User: The target is the lysozyme inhibitor LprI N-terminal domain-containing protein from Acinetobacter.

Target sequence: MIYRFTLTLCSIVLSSGLSTQSFAEPSTQKLTQEQYDQCIQTYTDQVNETKHILDEAHSTITAIEQHQAFCSRLDAYQAIARISIENLELNTANMMLMIANNFLDRQKQSIEQSGMTLERFCSIKK

Starting nanobody: QVQLVESGGGLVQPGRSLRLSCAASGYTFSPNVWAWYRQAPGKQRELVASISKDGITGYADSVKGRFTISRDNGKNTVYLQMNSLKPEDTAVYYCNVDALSYWGQGTQVTVSS

All structures and binding outcomes here are computed predictions, not measurements.

Numbering sequentially along each chain, how would you classify the binder substitutions G58->A and S101->K: enhancing, neutral or detrimental?

Reply: Strongly detrimental, by prediction. G58 in CDR2 only grazes target M95, while S101 in CDR3 hydrogen-bonds to target D55 and, through its backbone, K51. The mutant has no reliable docking arrangement, and neither substitution can be blamed individually.

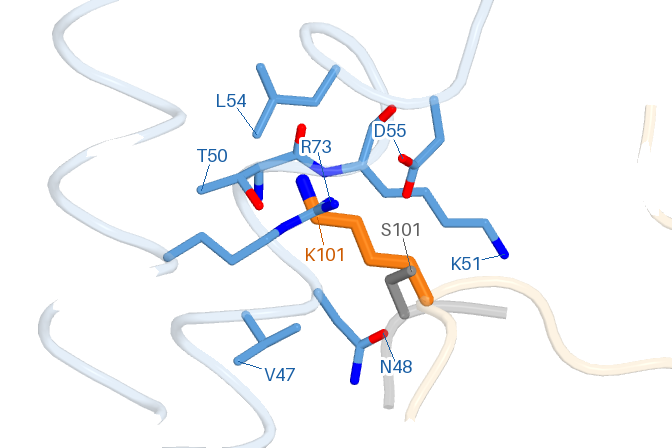
S101->K laid onto the earlier pose near target K51, D55 and R73, with the old side chain gray, the new one orange and target residues blue. The close-ups each come from a single predicted structure, whose polar contacts are dashed; the discussion ignores those that don't recur across predictions.

User: How do you rate A99->S?

Reply: Beneficial, the model suggests. This CDR3 alanine hardly reaches target Y77, whereas serine hydrogen-bonds to it, probably by supplying a hydroxyl with little extra bulk. Backbone hydrogen bonds also appear from binder S30 to target R106 and binder L100 to target N48. This becomes the best design so far, and later mutants build on it.

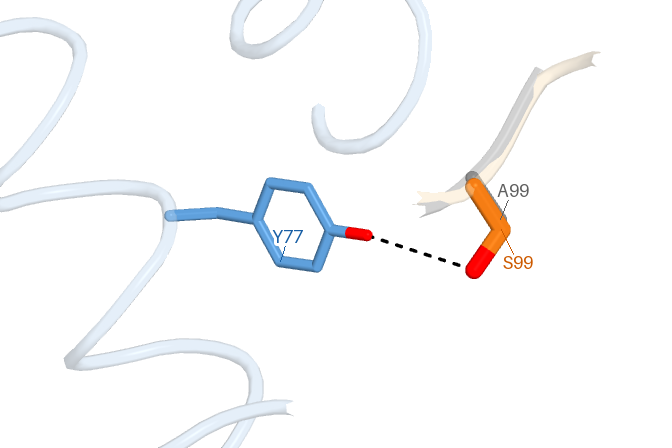
A99->S beside target Y77.

User: Would S101->D disrupt binding?

Reply: Yes, predicted binding falls sharply. Aspartate keeps serine's contacts with target K51, packs against V47 and forms a salt bridge with R73. However, it also brings a negative charge close to target D55, and that repulsion may outweigh the gains.

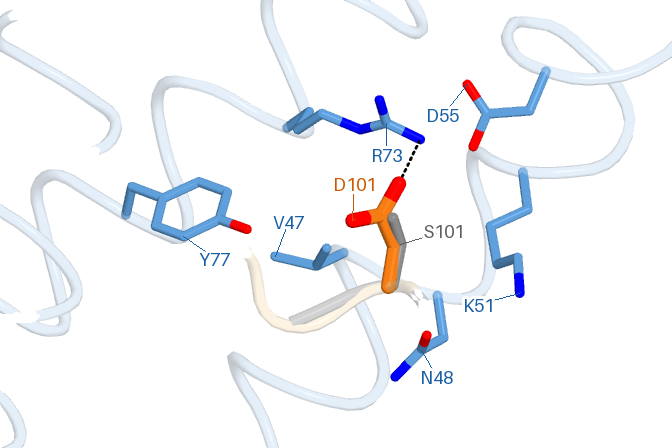
S101->D among target K51, D55 and R73.

User: Quick check on D98->P: gain, loss or wash?

Reply: A large predicted loss. D98 in CDR3 hydrogen-bonds to target N102 and forms a salt bridge with R106. Proline can do neither and restricts the backbone. The nanobody docks differently, with the proline against target L54 and Q66, suggesting that the aspartate helps anchor the original pose.

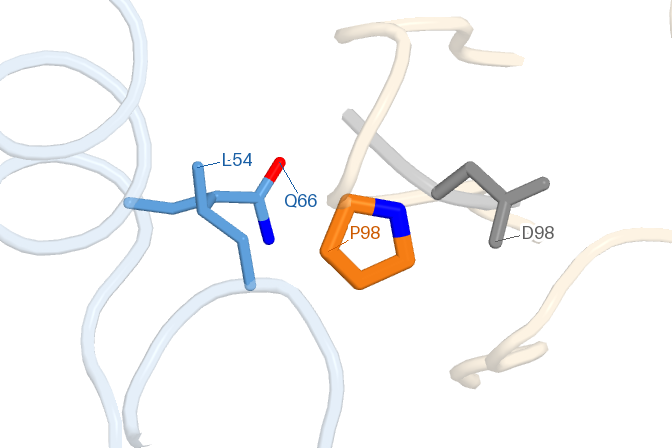
D98->P near target L54 and Q66, with the old binder laid onto the new pose.

User: Does S52->L strengthen the binder's hold?

Reply: No, modelled binding gets much weaker. Serine and leucine at this CDR2 position both merely brush target M98. The larger hydrophobic side chain gains no real packing, but the contacts don't explain so large a drop.

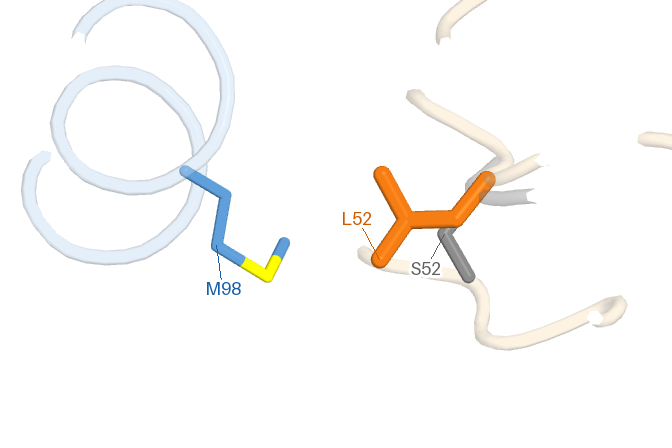
S52->L near target M98.

User: Is A35->Y enhancing, neutral or detrimental?

Reply: Severely detrimental in the prediction. A35 in CDR1 lightly touches target I99, and with tyrosine the model cannot settle on a complex. There may be too little room for an aromatic ring.

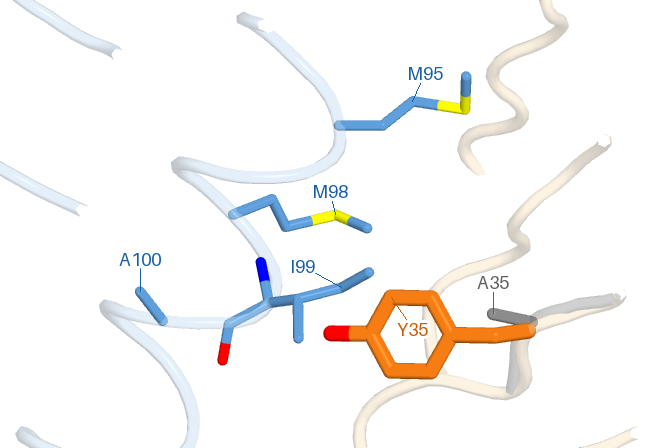
A35->Y laid onto the earlier pose near target M95, M98 and I99.

User: How would you rate A35->V?

Reply: Most likely harmful, though the predicted drop is smaller than with tyrosine. Valine packs against target I99 more fully than alanine, but the hydrogen bonds from binder S30 to target R106 and binder S99 to target Y77 disappear. Even modest bulk here seems to unsettle contacts elsewhere.

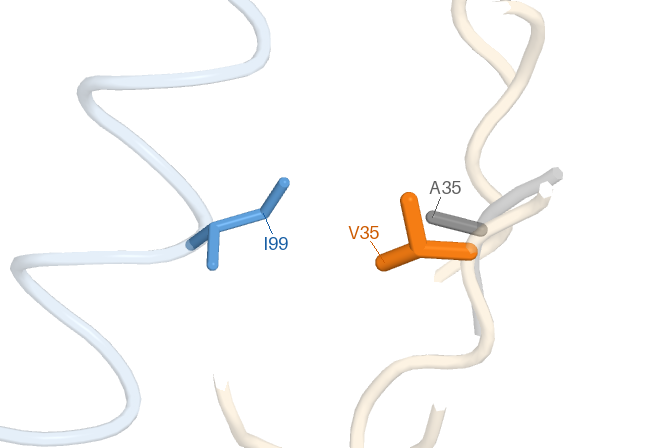
A35->V beside target I99.

User: Would Y59->W with L100->F disrupt binding?

Reply: Yes, badly, according to the model. Y59 in CDR2 skims target M95. L100 in CDR3 packs against target Y77 and I99, and its backbone hydrogen-bonds to N48 and Y77. No dependable pose emerges with both enlarged. Crowding is plausible, but either substitution could be responsible.

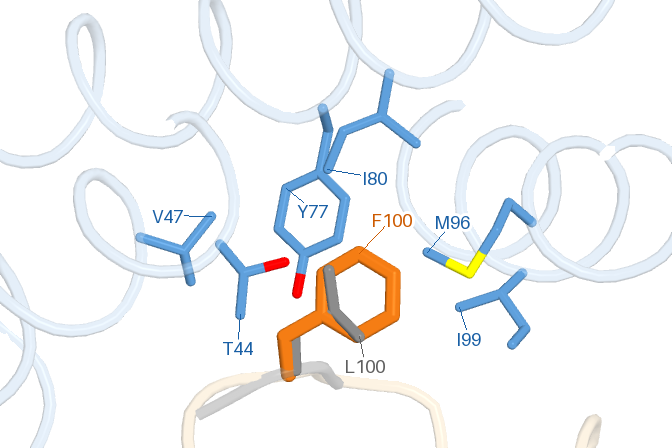
L100->F among target V47, Y77, M96 and I99.

User: S99->I with Y102->K: gain, loss or wash?

Reply: A heavy computed loss. Isoleucine lacks the hydroxyl that binder S99 offers target Y77, while binder Y102, also in CDR3, has no consistent target contact to give up. The lost hydrogen bond may matter, but the mutant's placement is uncertain and the two effects can't be separated.

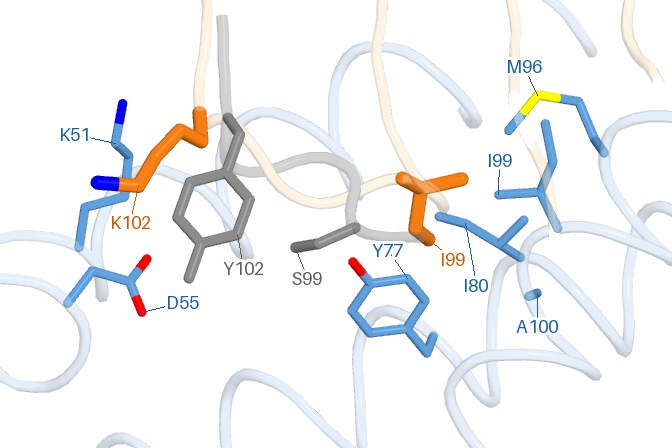
S99->I and Y102->K laid onto the earlier pose near target K51, D55, Y77 and I99.

User: Do L100->W and S101->K together strengthen the hold?

Reply: No, predicted binding gets weaker. Tryptophan extends leucine's packing on target Y77 and I99 to T44, V47, I80 and M96, but position 100 loses its backbone hydrogen bonds. Lysine drops serine's contacts with target K51 and finds no lasting partner. Framework packing on target Q41 and T92 also goes. Broader hydrophobic contact apparently fails to offset these losses, though tryptophan alone is untested.

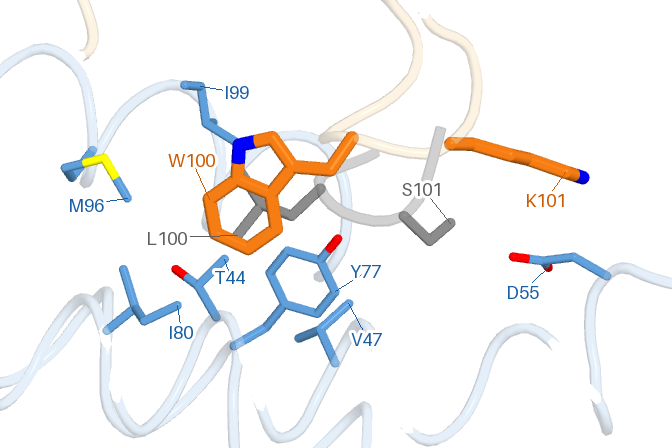
L100->W and S101->K near target V47, D55, Y77, I80 and I99.

User: How would you classify P31->Y?

Reply: Neutral, as modelled. This CDR1 proline just reaches target R106. With tyrosine, the backbone hydrogen-bonds to target N102, as does binder K53, but binder N32 loses N102 and binder S30 loses R106. The exchanges seem to cancel, and the substitution isn't kept.

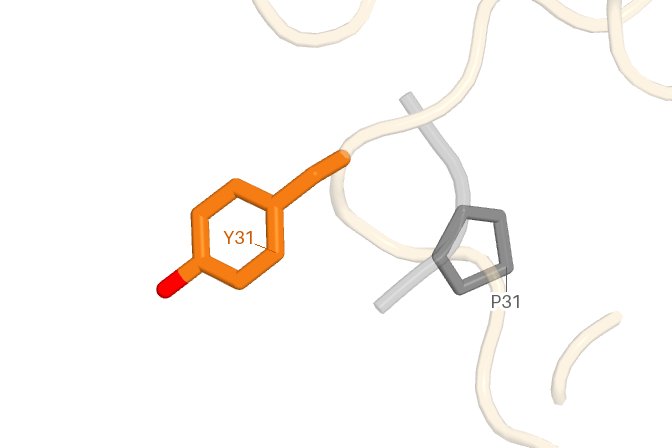
P31->Y, with the old binder laid onto the new pose.

User: What is your rating of S101->G?

Reply: Very harmful, the prediction says. Glycine gives up serine's packing and backbone hydrogen bond to target K51. Binder S99 and L100 also lose their hydrogen bonds to target Y77, and L100 its bond to N48. Glycine's flexibility may loosen this whole stretch of CDR3.

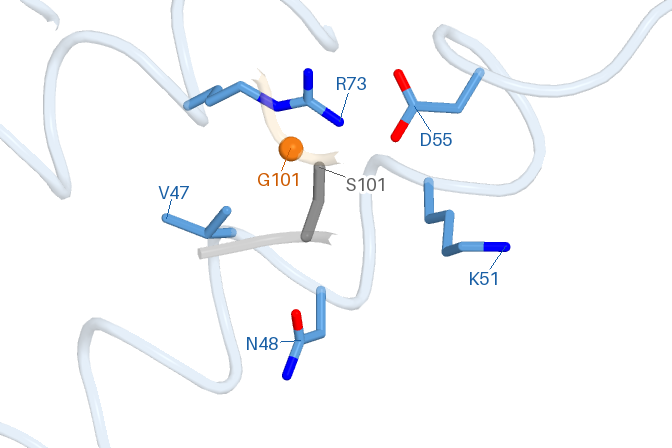
S101->G near target N48, K51 and D55.

User: Would D98->T with S99->M disrupt binding?

Reply: Yes, severe disruption is predicted. Threonine cannot replace aspartate's salt bridge to target R106, and methionine lacks serine's hydroxyl for target Y77. No trustworthy complex results, and either loss, or both, could be the cause.

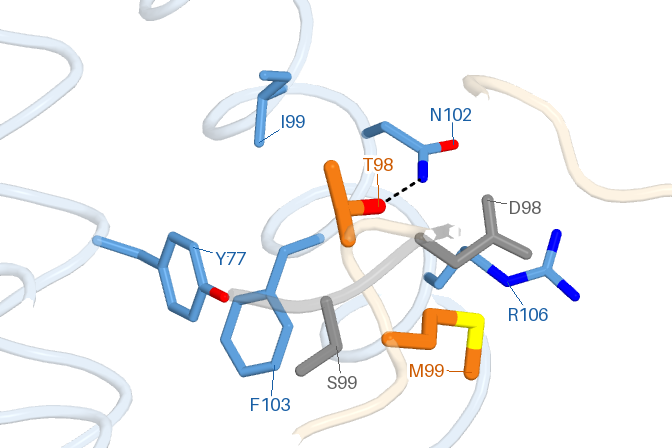
D98->T and S99->M near target Y77, N102 and R106.

User: Gain, loss or wash for N32->R with I56->T?

Reply: A predicted gain. In CDR1, asparagine hydrogen-bonds to and packs against target N102. Arginine gives up that bond but packs along both N102 and R106 and hydrogen-bonds to Q109, despite sharing R106's positive charge. Binder S99 also gains packing on target F103. Position 56 in CDR2 has no stable target contact before or after, so arginine's reach is a tempting explanation, but neither substitution is tested alone. Both are carried forward in the new best design so far.

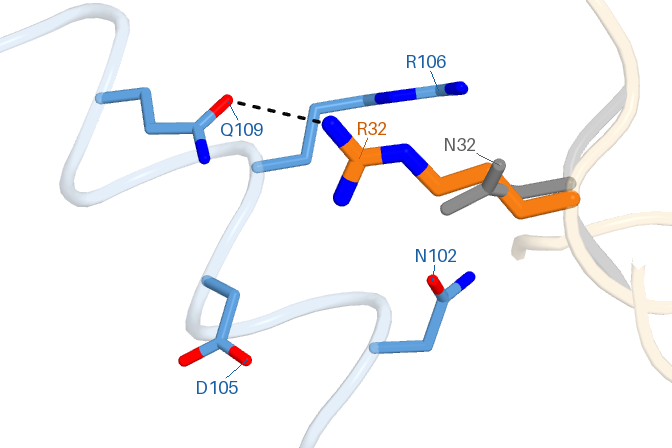
N32->R beside target N102, R106 and Q109.

User: Does S52->N with S99->F tighten the hold?

Reply: No, binding is expected to be far weaker. Binder S52 makes only glancing contact with target M98, while binder S99 hydrogen-bonds to target Y77 and rests against F103. Phenylalanine removes the hydroxyl and may crowd that site, but the mutant yields no credible pose, and asparagine could contribute too.

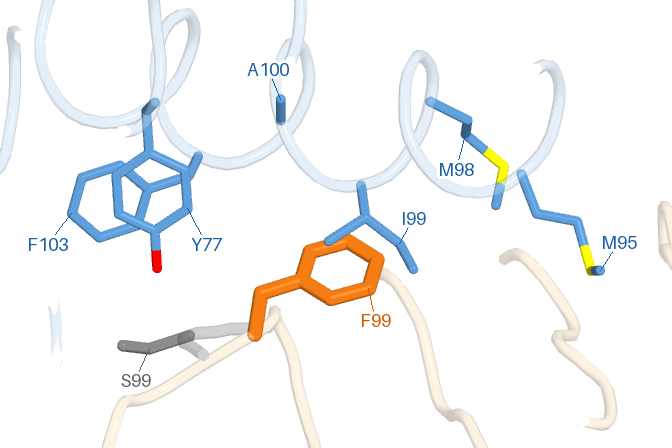
S99->F laid onto the earlier pose near target Y77, I99 and F103.

User: Are R32->T and Y102->F enhancing, neutral or detrimental together?

Reply: Neutral, by prediction. Threonine trades arginine's contacts with target N102, R106 and Q109 for a hydrogen bond to N102, and binder F29 loses its packing on R106. Binder position 102 shifts from grazing target K51 to grazing D55. Arginine thus seems replaceable, at least in this pairing, but the best design so far stands.

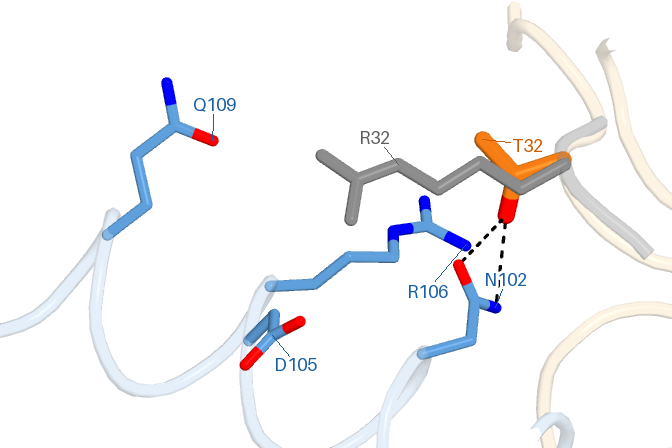
R32->T near target N102, R106 and Q109.

User: Which design is best overall, and what does this target want from a binder?

Reply: The best carries A99->S, N32->R and I56->T. It is predicted to bind far better than the start, with a confidently modelled interface.

Final sequence: QVQLVESGGGLVQPGRSLRLSCAASGYTFSPRVWAWYRQAPGKQRELVASISKDGTTGYADSVKGRFTISRDNGKNTVYLQMNSLKPEDTAVYYCNVDSLSYWGQGTQVTVSS

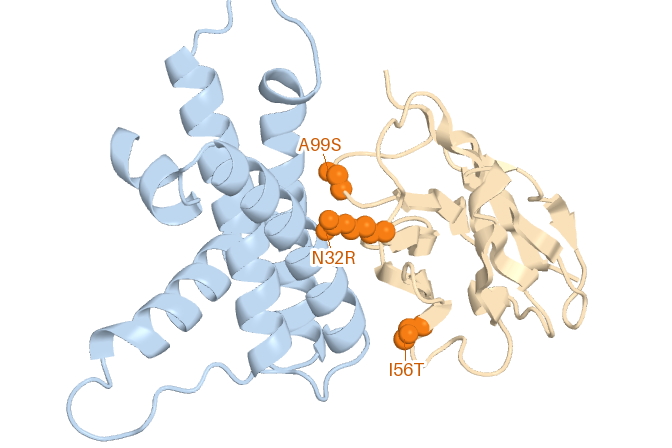
The whole final complex, with the target pale blue, the binder pale orange and side chains that differ from the start as orange spheres.

The predictions favor a closely fitted CDR3 against the target's helices. That means acidic D98 for target R106 and N102, small hydroxyl-bearing S99 for target Y77, hydrophobic L100 against target Y77 and I99, and small, uncharged S101 by target K51 and D55.

In CDR1, binder Y27, F29 and S30 engage target R106, and position 32 accommodates polar side chains, either arginine reaching target Q109 or threonine bonding to N102. Framework L47 covers target T92, M95, M96 and I99, while binder Q44 and D61 meet target Q41 and N91, though none of these three binder positions is varied.

On the binder, the predictions argue against enlarging A35, leucine at 52, proline at 98, and aspartate or glycine at 101. Bulky residues at 99 or 100 and lysine at 101 also fare poorly, though only in paired substitutions. Extra contacts tend not to pay when the CDR3 hydrogen bonds are lost.